Designing a minibinder against a Yarrowia DUF952 domain-containing protein

Target sequence: MIYKILESLPAEAVQNGTVNPETVLPGVPLDIQDGFIHLSTKAQLLETLNKYFSKHERVYLLAIDIPDTPGAPLTEGAVGCKPGCRLQWDFVRSRNEKFAHIYGHLTNGDISEIKELERGPDGWTLW

Starting minibinder: RYFRYVISLMRLMRRELRRGAREGPDGRRAYREYRAYFRRYLARLLKRASDRERRAIRAFLREFS

The predicted pose of the binder on its target:
């Protein structure tokens, strides 16, 4: 399971009172700027939240059913297997580890669950 | 599972709309509109849901009561 961090609920996911699996979710500004979707494993979340979301009260996590290990085989129907989408594990020098990036887009159908995470008085904690 | 996403999304959107409803009449109006849409959408899902999905949808509908 790999996660996309959002600052707000994805209002675009609901159209005409329905949740259509084919609806493309809008990119966040950093993803648009860099040309790929930034994802985090559970193990990578805490440092990312502390570095870039230290002043936010809450975030939302899109859970995506992709192995959290570089090079692990993808299951049929995974977002990295869709036409026009590619999963790539890129080395991020500042973090000294690989991060999962999606070159393409996410749809409602790619999401297994959405979670809310609230920042506590002592900082971020995970589940 | 896509279904788990739909329920979790609707649950979170209801929470946000409830917060807005406590803040004033604009938020209260938005909550009533989304509540009506969500109830109708979930009723349509019940017609096509598996037995496990039906239990989850009914549990969530009771939360709207």
């Amino acid at each position: 399971m790999i996660y996309k961090i959002l600052e707000s609920l994805p209002a675009e996911a609901v159209q005409n009172g329905t949740v259509n699996p084919e609806t493309v979710l809008p990119g966040v500004p950093l993803d648009i700027q860099d040309g790929f979707i930034h994802l985090s494993t559970k193990a990578q979340l805490l440092e990312t939240l502390n570095k870039y979301f230290s002043k936010h009260e809450r975030v939302y996590l899109l859970a995506i059913d992709i192995p959290d290990t570089p090079g692990a085989p993808l299951t049929e129907g995974a977002v990295g297997c869709k036409p026009g989408c590619r999963l790539q594990w890129d080395f991020v020098r500042s973090r000294n580890e690989k991060f999962a990036h999606i070159y393409g887009h996410l749809t409602n159908g790619d999401i297994s669950e959405i979670k809310e995470l609230e920042r506590g008085p002592d900082g971020w904690t995970l589940w | 599972r896509y279904f788990r996403y739909v329920i979790s999304l609707m649950r979170l959107m209801r929470r946000e709309l409830r917060r807005g409803a406590r803040e004033g009449p604009d938020g209260r109006r938005a909550y009533r509109e989304y509540r009506a849409y969500f109830r109708r959408y979930l009723a349509r899902l019940l017609k096509r849901a598996s037995d496990r999905e039906r239990r989850a949808i009914r549990a969530f509908l009771r939360e709207f009561s």

All structures and binding effects described here were predicted by evaluating modelled interfaces, and none was measured.

1. The first candidate, Y5P/E16K, ranked far worse than the starting design, which remained the baseline. No reliable bound arrangement emerged. In the binder's first helix, Tyr5 had hydrogen-bonded to target Asn108 and lain along Ile111 to Ile114, while Glu16 had sat near the like-charged target Glu116. Proline lacks the ring and bends helices, making it the likelier cause, although the replacements were not separated.

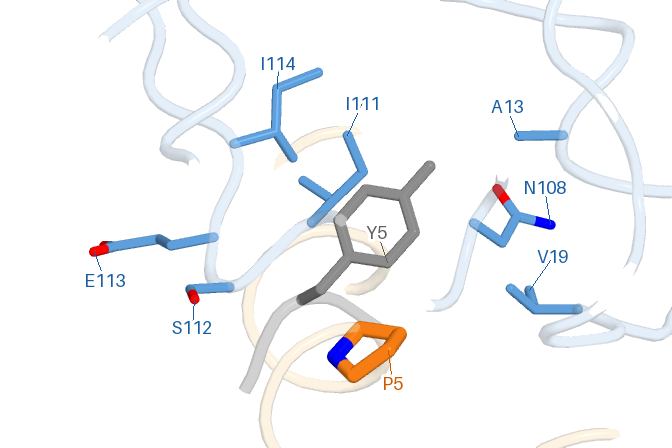
Y5P overlaid on the earlier pose near target Asn108 and Ile111 to Ile114, with the old side chain gray, the new one orange and target residues blue. The close-ups each come from a single predicted structure, whose polar contacts are dashed; the text goes by what most predictions agree on, which may be fewer bonds.

2. L9I/L12K was computed to be highly unfavorable, and its placement was uncertain. Both leucines belonged to the first helix: binder Leu9 had touched target Pro10, Val14 and Ile114, and Leu12 had touched target Leu9, Tyr60, Ile114 and Glu116. Burying lysine's charge in this largely nonpolar patch could be costly, as could isoleucine's different branching.

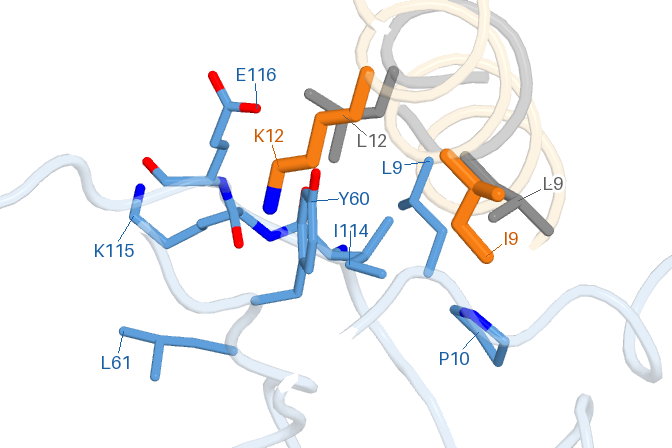
L9I/L12K superimposed on the earlier pose, with target Leu9, Pro10, Tyr60, Ile114 and Glu116.

3. S8T left the ranking essentially unchanged and was not kept. Binder Ser8, in the first helix, had hydrogen-bonded to the backbone of target Ile114. Threonine still touched that residue but lost the bond despite having a hydroxyl, perhaps because its extra methyl group restricted its orientation.

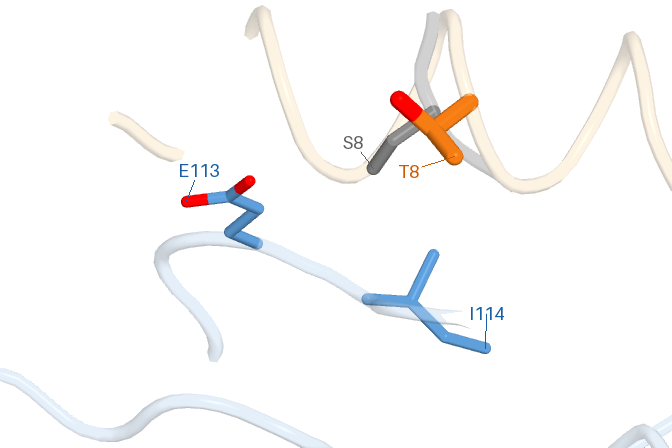
S8T beside target Glu113 and Ile114.

4. Y2E/Y5R was predicted to diminish binding and could not be docked with confidence. Binder Tyr2, early in the first helix, had rested against target Val19, Pro21, Asn108 and Gly109 and hydrogen-bonded to the Val19 backbone. With Tyr5 also gone, two rings had given way to charged side chains, probably a poor match for this mostly uncharged surface.

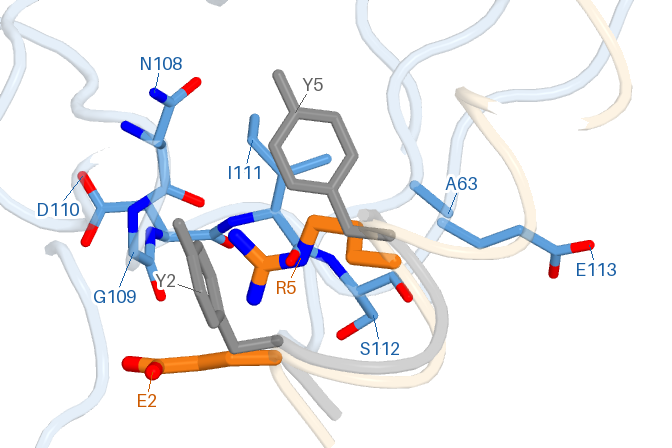
Y2E/Y5R placed on the earlier pose, with target Asn108, Gly109 and Ile111 to Glu113.

5. Y5I/R15V ranked far below the baseline, without a dependable pose. Isoleucine is nonpolar but cannot supply binder Tyr5's flat ring or its hydrogen bond to target Asn108. Farther along the helix, valine could not form Arg15's salt bridge to target Glu116. Either loss may have mattered, though every candidate that replaced Tyr5 fared poorly.

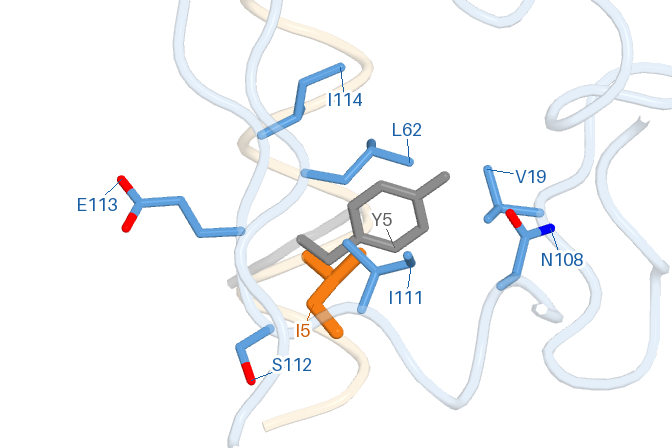
Y5I overlaid on the earlier pose among target Val19, Asn108 and Ile111 to Ile114.

6. L9F/R44T was computed to be unfavorable, and the model gave no trustworthy complex. Arg44, in the binder's second helix, had only grazed target Thr18, whereas binder Leu9 had fitted among target Pro10, Val14 and Ile114. Suspicion therefore fell mainly on phenylalanine, which may have been too bulky for that space.

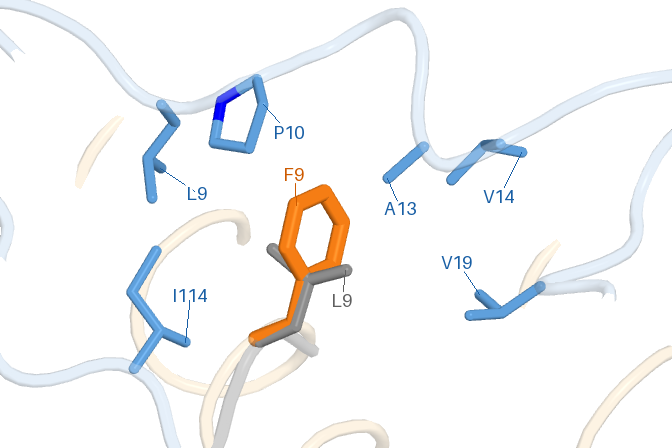
L9F with target Pro10, Val14, Val19 and Ile114.

7. R1S/Y2F was predicted to boost binding and became the baseline. At the binder's N-terminus, Arg1 had scarcely reached target Ser112, but Ser1 made a backbone-to-backbone hydrogen bond with it. Phe2 gave up tyrosine's hydrogen bond while retaining the packing against target Val19, Pro21, Asn108 and Gly109. The smaller first residue may have let the chain approach the target's strand, though the two replacements shared the result.

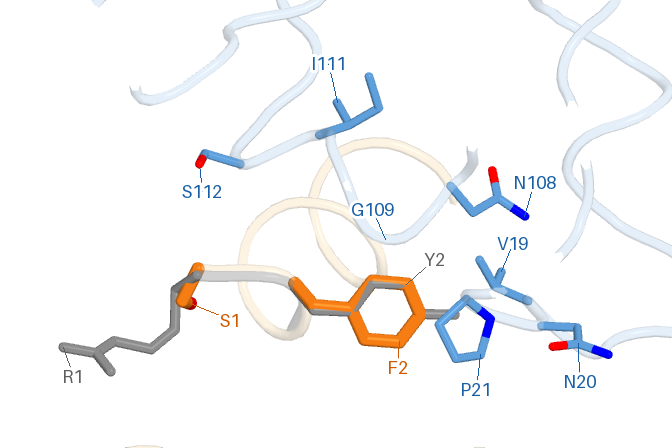
R1S/Y2F near target Val19, Pro21, Asn108, Gly109 and Ser112.

8. Y34M/Y41Q, both in the binder's second helix, ranked better and was carried forward. Position 34 had no lasting target contact before or after. Gln41 did what tyrosine had done, touching target Thr18 and Val19 and hydrogen-bonding to the Val19 backbone. A few contacts elsewhere disappeared, including a potentially repulsive one between binder Arg19 and target Arg58, but the contacts offered no clear explanation for the gain.

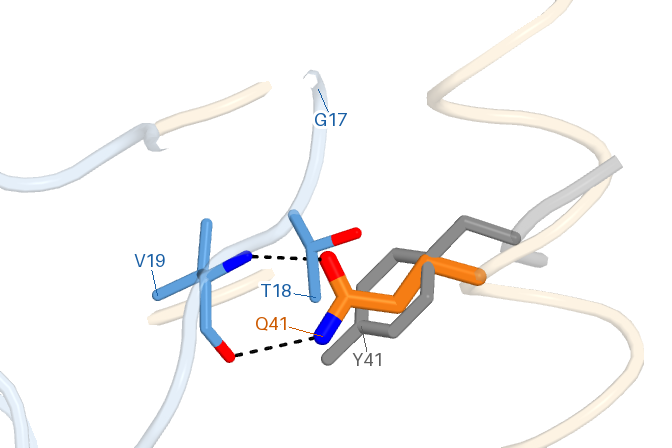
Y41Q beside target Gly17, Thr18 and Val19.

9. S8T, tried on this newer baseline, ranked worse. Threonine again lost the hydrogen bond to the backbone of target Ile114, and this time binder Tyr5 also lost its packing and backbone hydrogen bond with target Ser112. The cost of the extra methyl group apparently depended on the rest of the binder.

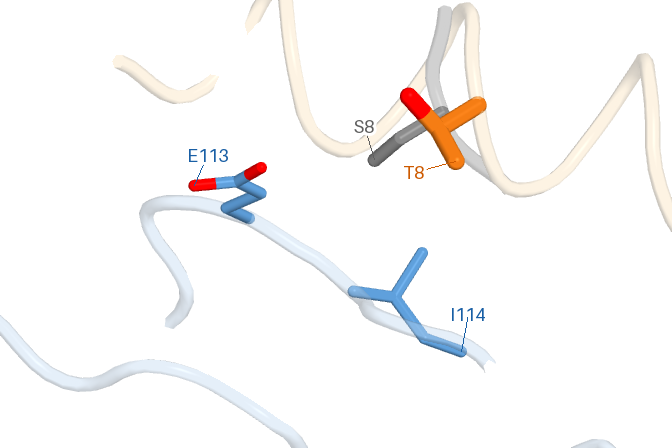
S8T next to target Glu113 and Ile114.

10. Y37G was computed to be favorable and became the baseline. Tyr37, in the binder's second helix, had leaned on Asn16 and Gly17 in a target loop, which glycine hardly touched. Binder Leu9, Met34 and Phe38 all gained contact with target Val14, although Arg4 lost its salt bridge to target Glu113. Removing the ring probably let the binder settle closer to Val14, outweighing glycine's usual cost in a helix.

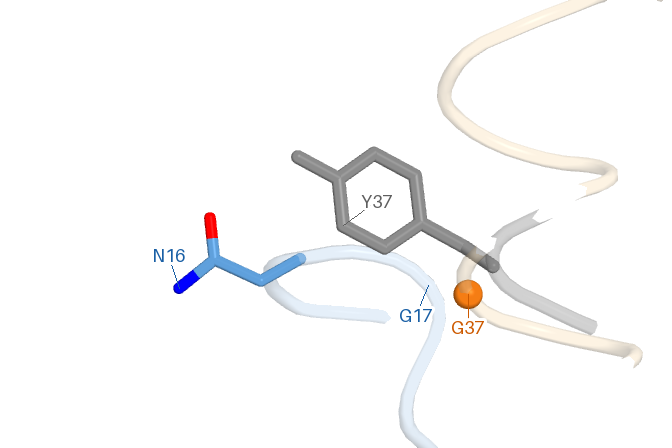
Y37G with target Asn16 and Gly17.

11. A large drop in predicted binding followed S1E/L12K, whose pose was unreliable. Binder Ser1 had made the backbone hydrogen bond to target Ser112, and Leu12 had covered target Leu9, Tyr60 and Ile114. Both candidates containing Lys12 fared very badly, suggesting that this site favored a nonpolar residue despite the nearby target Glu116. Neither tested lysine alone, however.

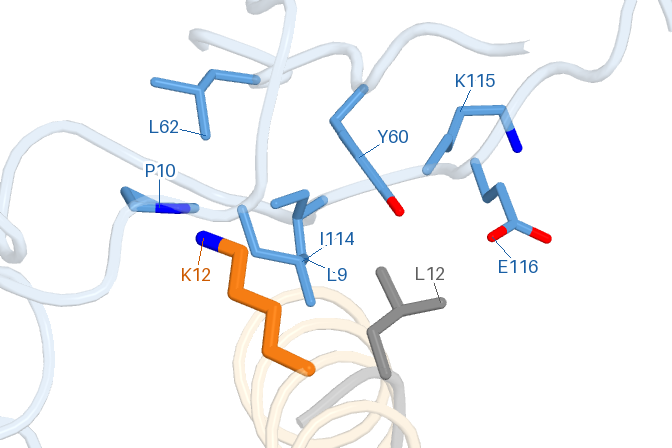
L12K superimposed on the earlier pose, with target Leu9, Tyr60, Ile114 and Glu116.

12. E33R made no appreciable difference to the ranking, so the baseline stood. Neither side chain at this position in the binder's second helix made a stable target contact, which probably explained the tolerance of a charge reversal. The salt bridge from binder Arg4 to target Glu113 returned without evident benefit.

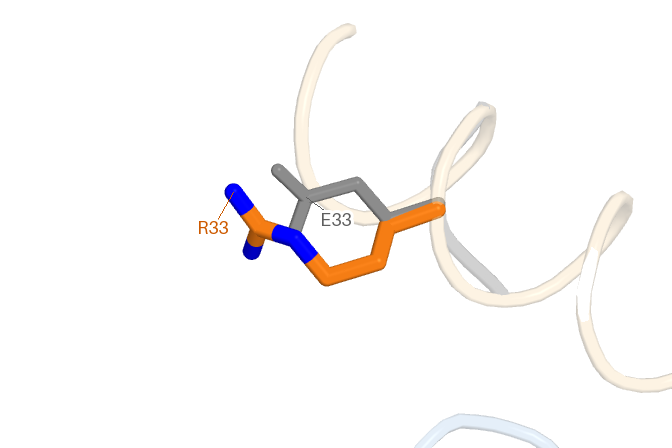
E33R, with no target residue close enough to be drawn.

13. F2Y was computed to be neutral and was not retained. Binder Tyr2 regained its hydrogen bond to the backbone of target Val19, but both it and Tyr5 lost packing against that residue. Either ring seemed adequate here, hinting that Ser1 had mattered more in candidate 7, although the surrounding design had since changed.

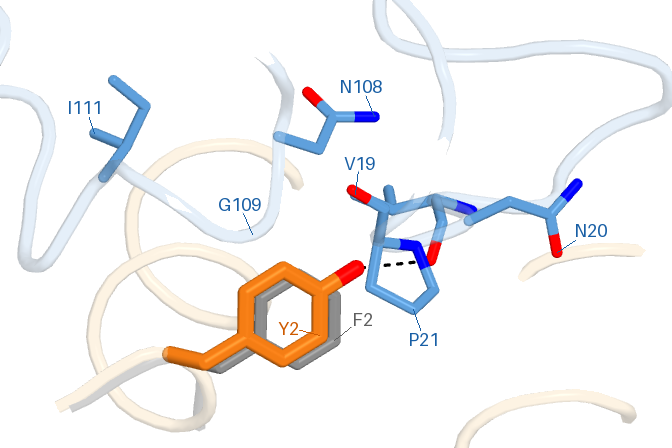
F2Y among target Val19, Pro21, Asn108 and Gly109.

14. Q41M ranked level with the baseline, and glutamine stayed. Binder Met41 still touched target Thr18 and Val19 but lost the hydrogen bond to the Val19 backbone, and binder Phe38 lost its backbone bond to target Gly17. Covering this loop may have counted for more than bonding to it.

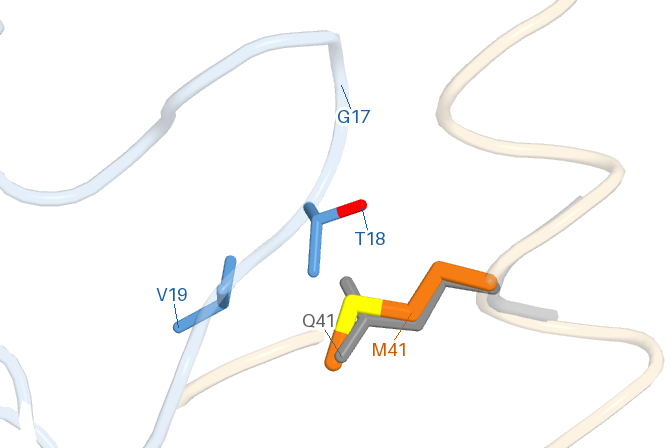
Q41M alongside target Gly17, Thr18 and Val19.

15. Predicted binding held steady with K47P, which was not adopted. Position 47, in the binder's second helix, had no persistent target contact with either residue. Distance from the interface probably explained the tolerance, though proline could still destabilize the helix itself.

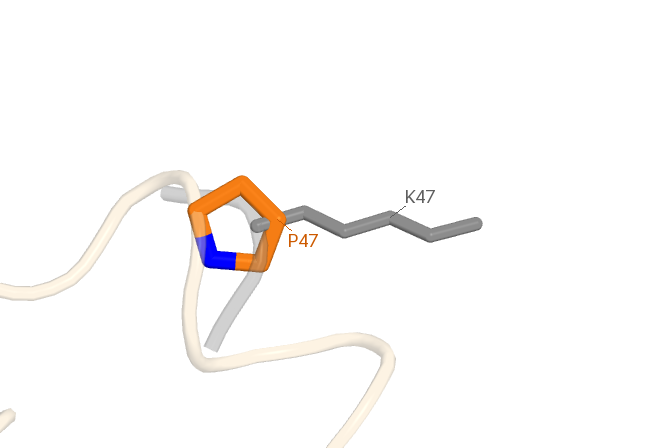
K47P, with no target residue near enough to be shown.

16. S8K/G37E was predicted to diminish binding. Binder Lys8 traded serine's hydrogen bond to target Ile114 for a salt bridge to Glu113, but also approached the like-charged Lys115. Binder Glu37 restored packing on target Asn16 and Gly17, while Tyr5 lost contact with target Val19 and Ser112. Added bulk at either position may have displaced the binder, and the baseline was kept.

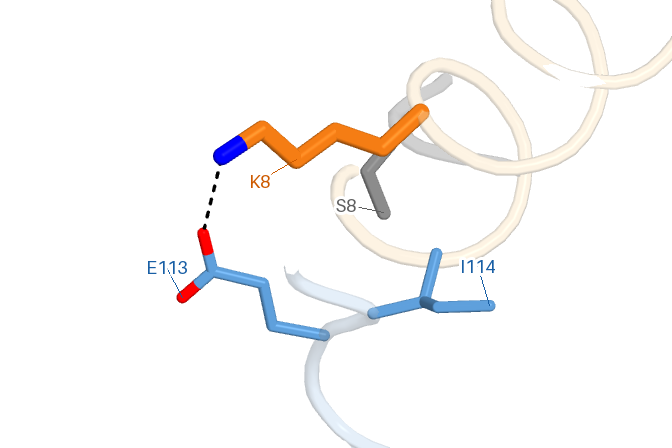
S8K beside target Glu113 and Ile114.

The best design overall was candidate 10, carrying R1S/Y2F/Y34M/Y37G/Y41Q. It ranked far better than the starting design and had a confidently predicted interface.

Final minibinder: SFFRYVISLMRLMRRELRRGAREGPDGRRAYREMRAGFRRQLARLLKRASDRERRAIRAFLREFS

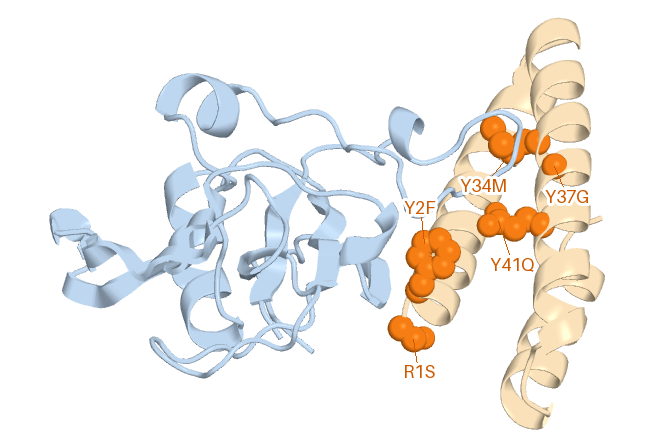
The whole final complex, with the target pale blue, the binder pale orange and side chains that differ from the start as orange spheres.

The predictions favored a first helix lying along the target's Ser112 to Glu116 strand. It carried serine at position 1, an aromatic ring at 2 against target Pro21 and Gly109, tyrosine at 5 reaching Asn108, and serine at 8 bonding to the Ile114 backbone. Leucines at 9 and 12 covered the nonpolar patch around target Ile114, and Arg15 paired with target Glu116. In the second helix, the predictions favored glycine at 37, which seemed to let Met34 and Phe38 reach target Val14, and accepted glutamine or methionine at 41 against target Thr18 and Val19.

The predictions argued against replacing Tyr5, putting charge at 2 or 12, reshaping Leu9, or enlarging residues 8 and 37, although most of that evidence came from paired replacements. Salt bridges to target Glu113 brought no evident predicted gain, and close fit appeared to matter more than added polar contacts.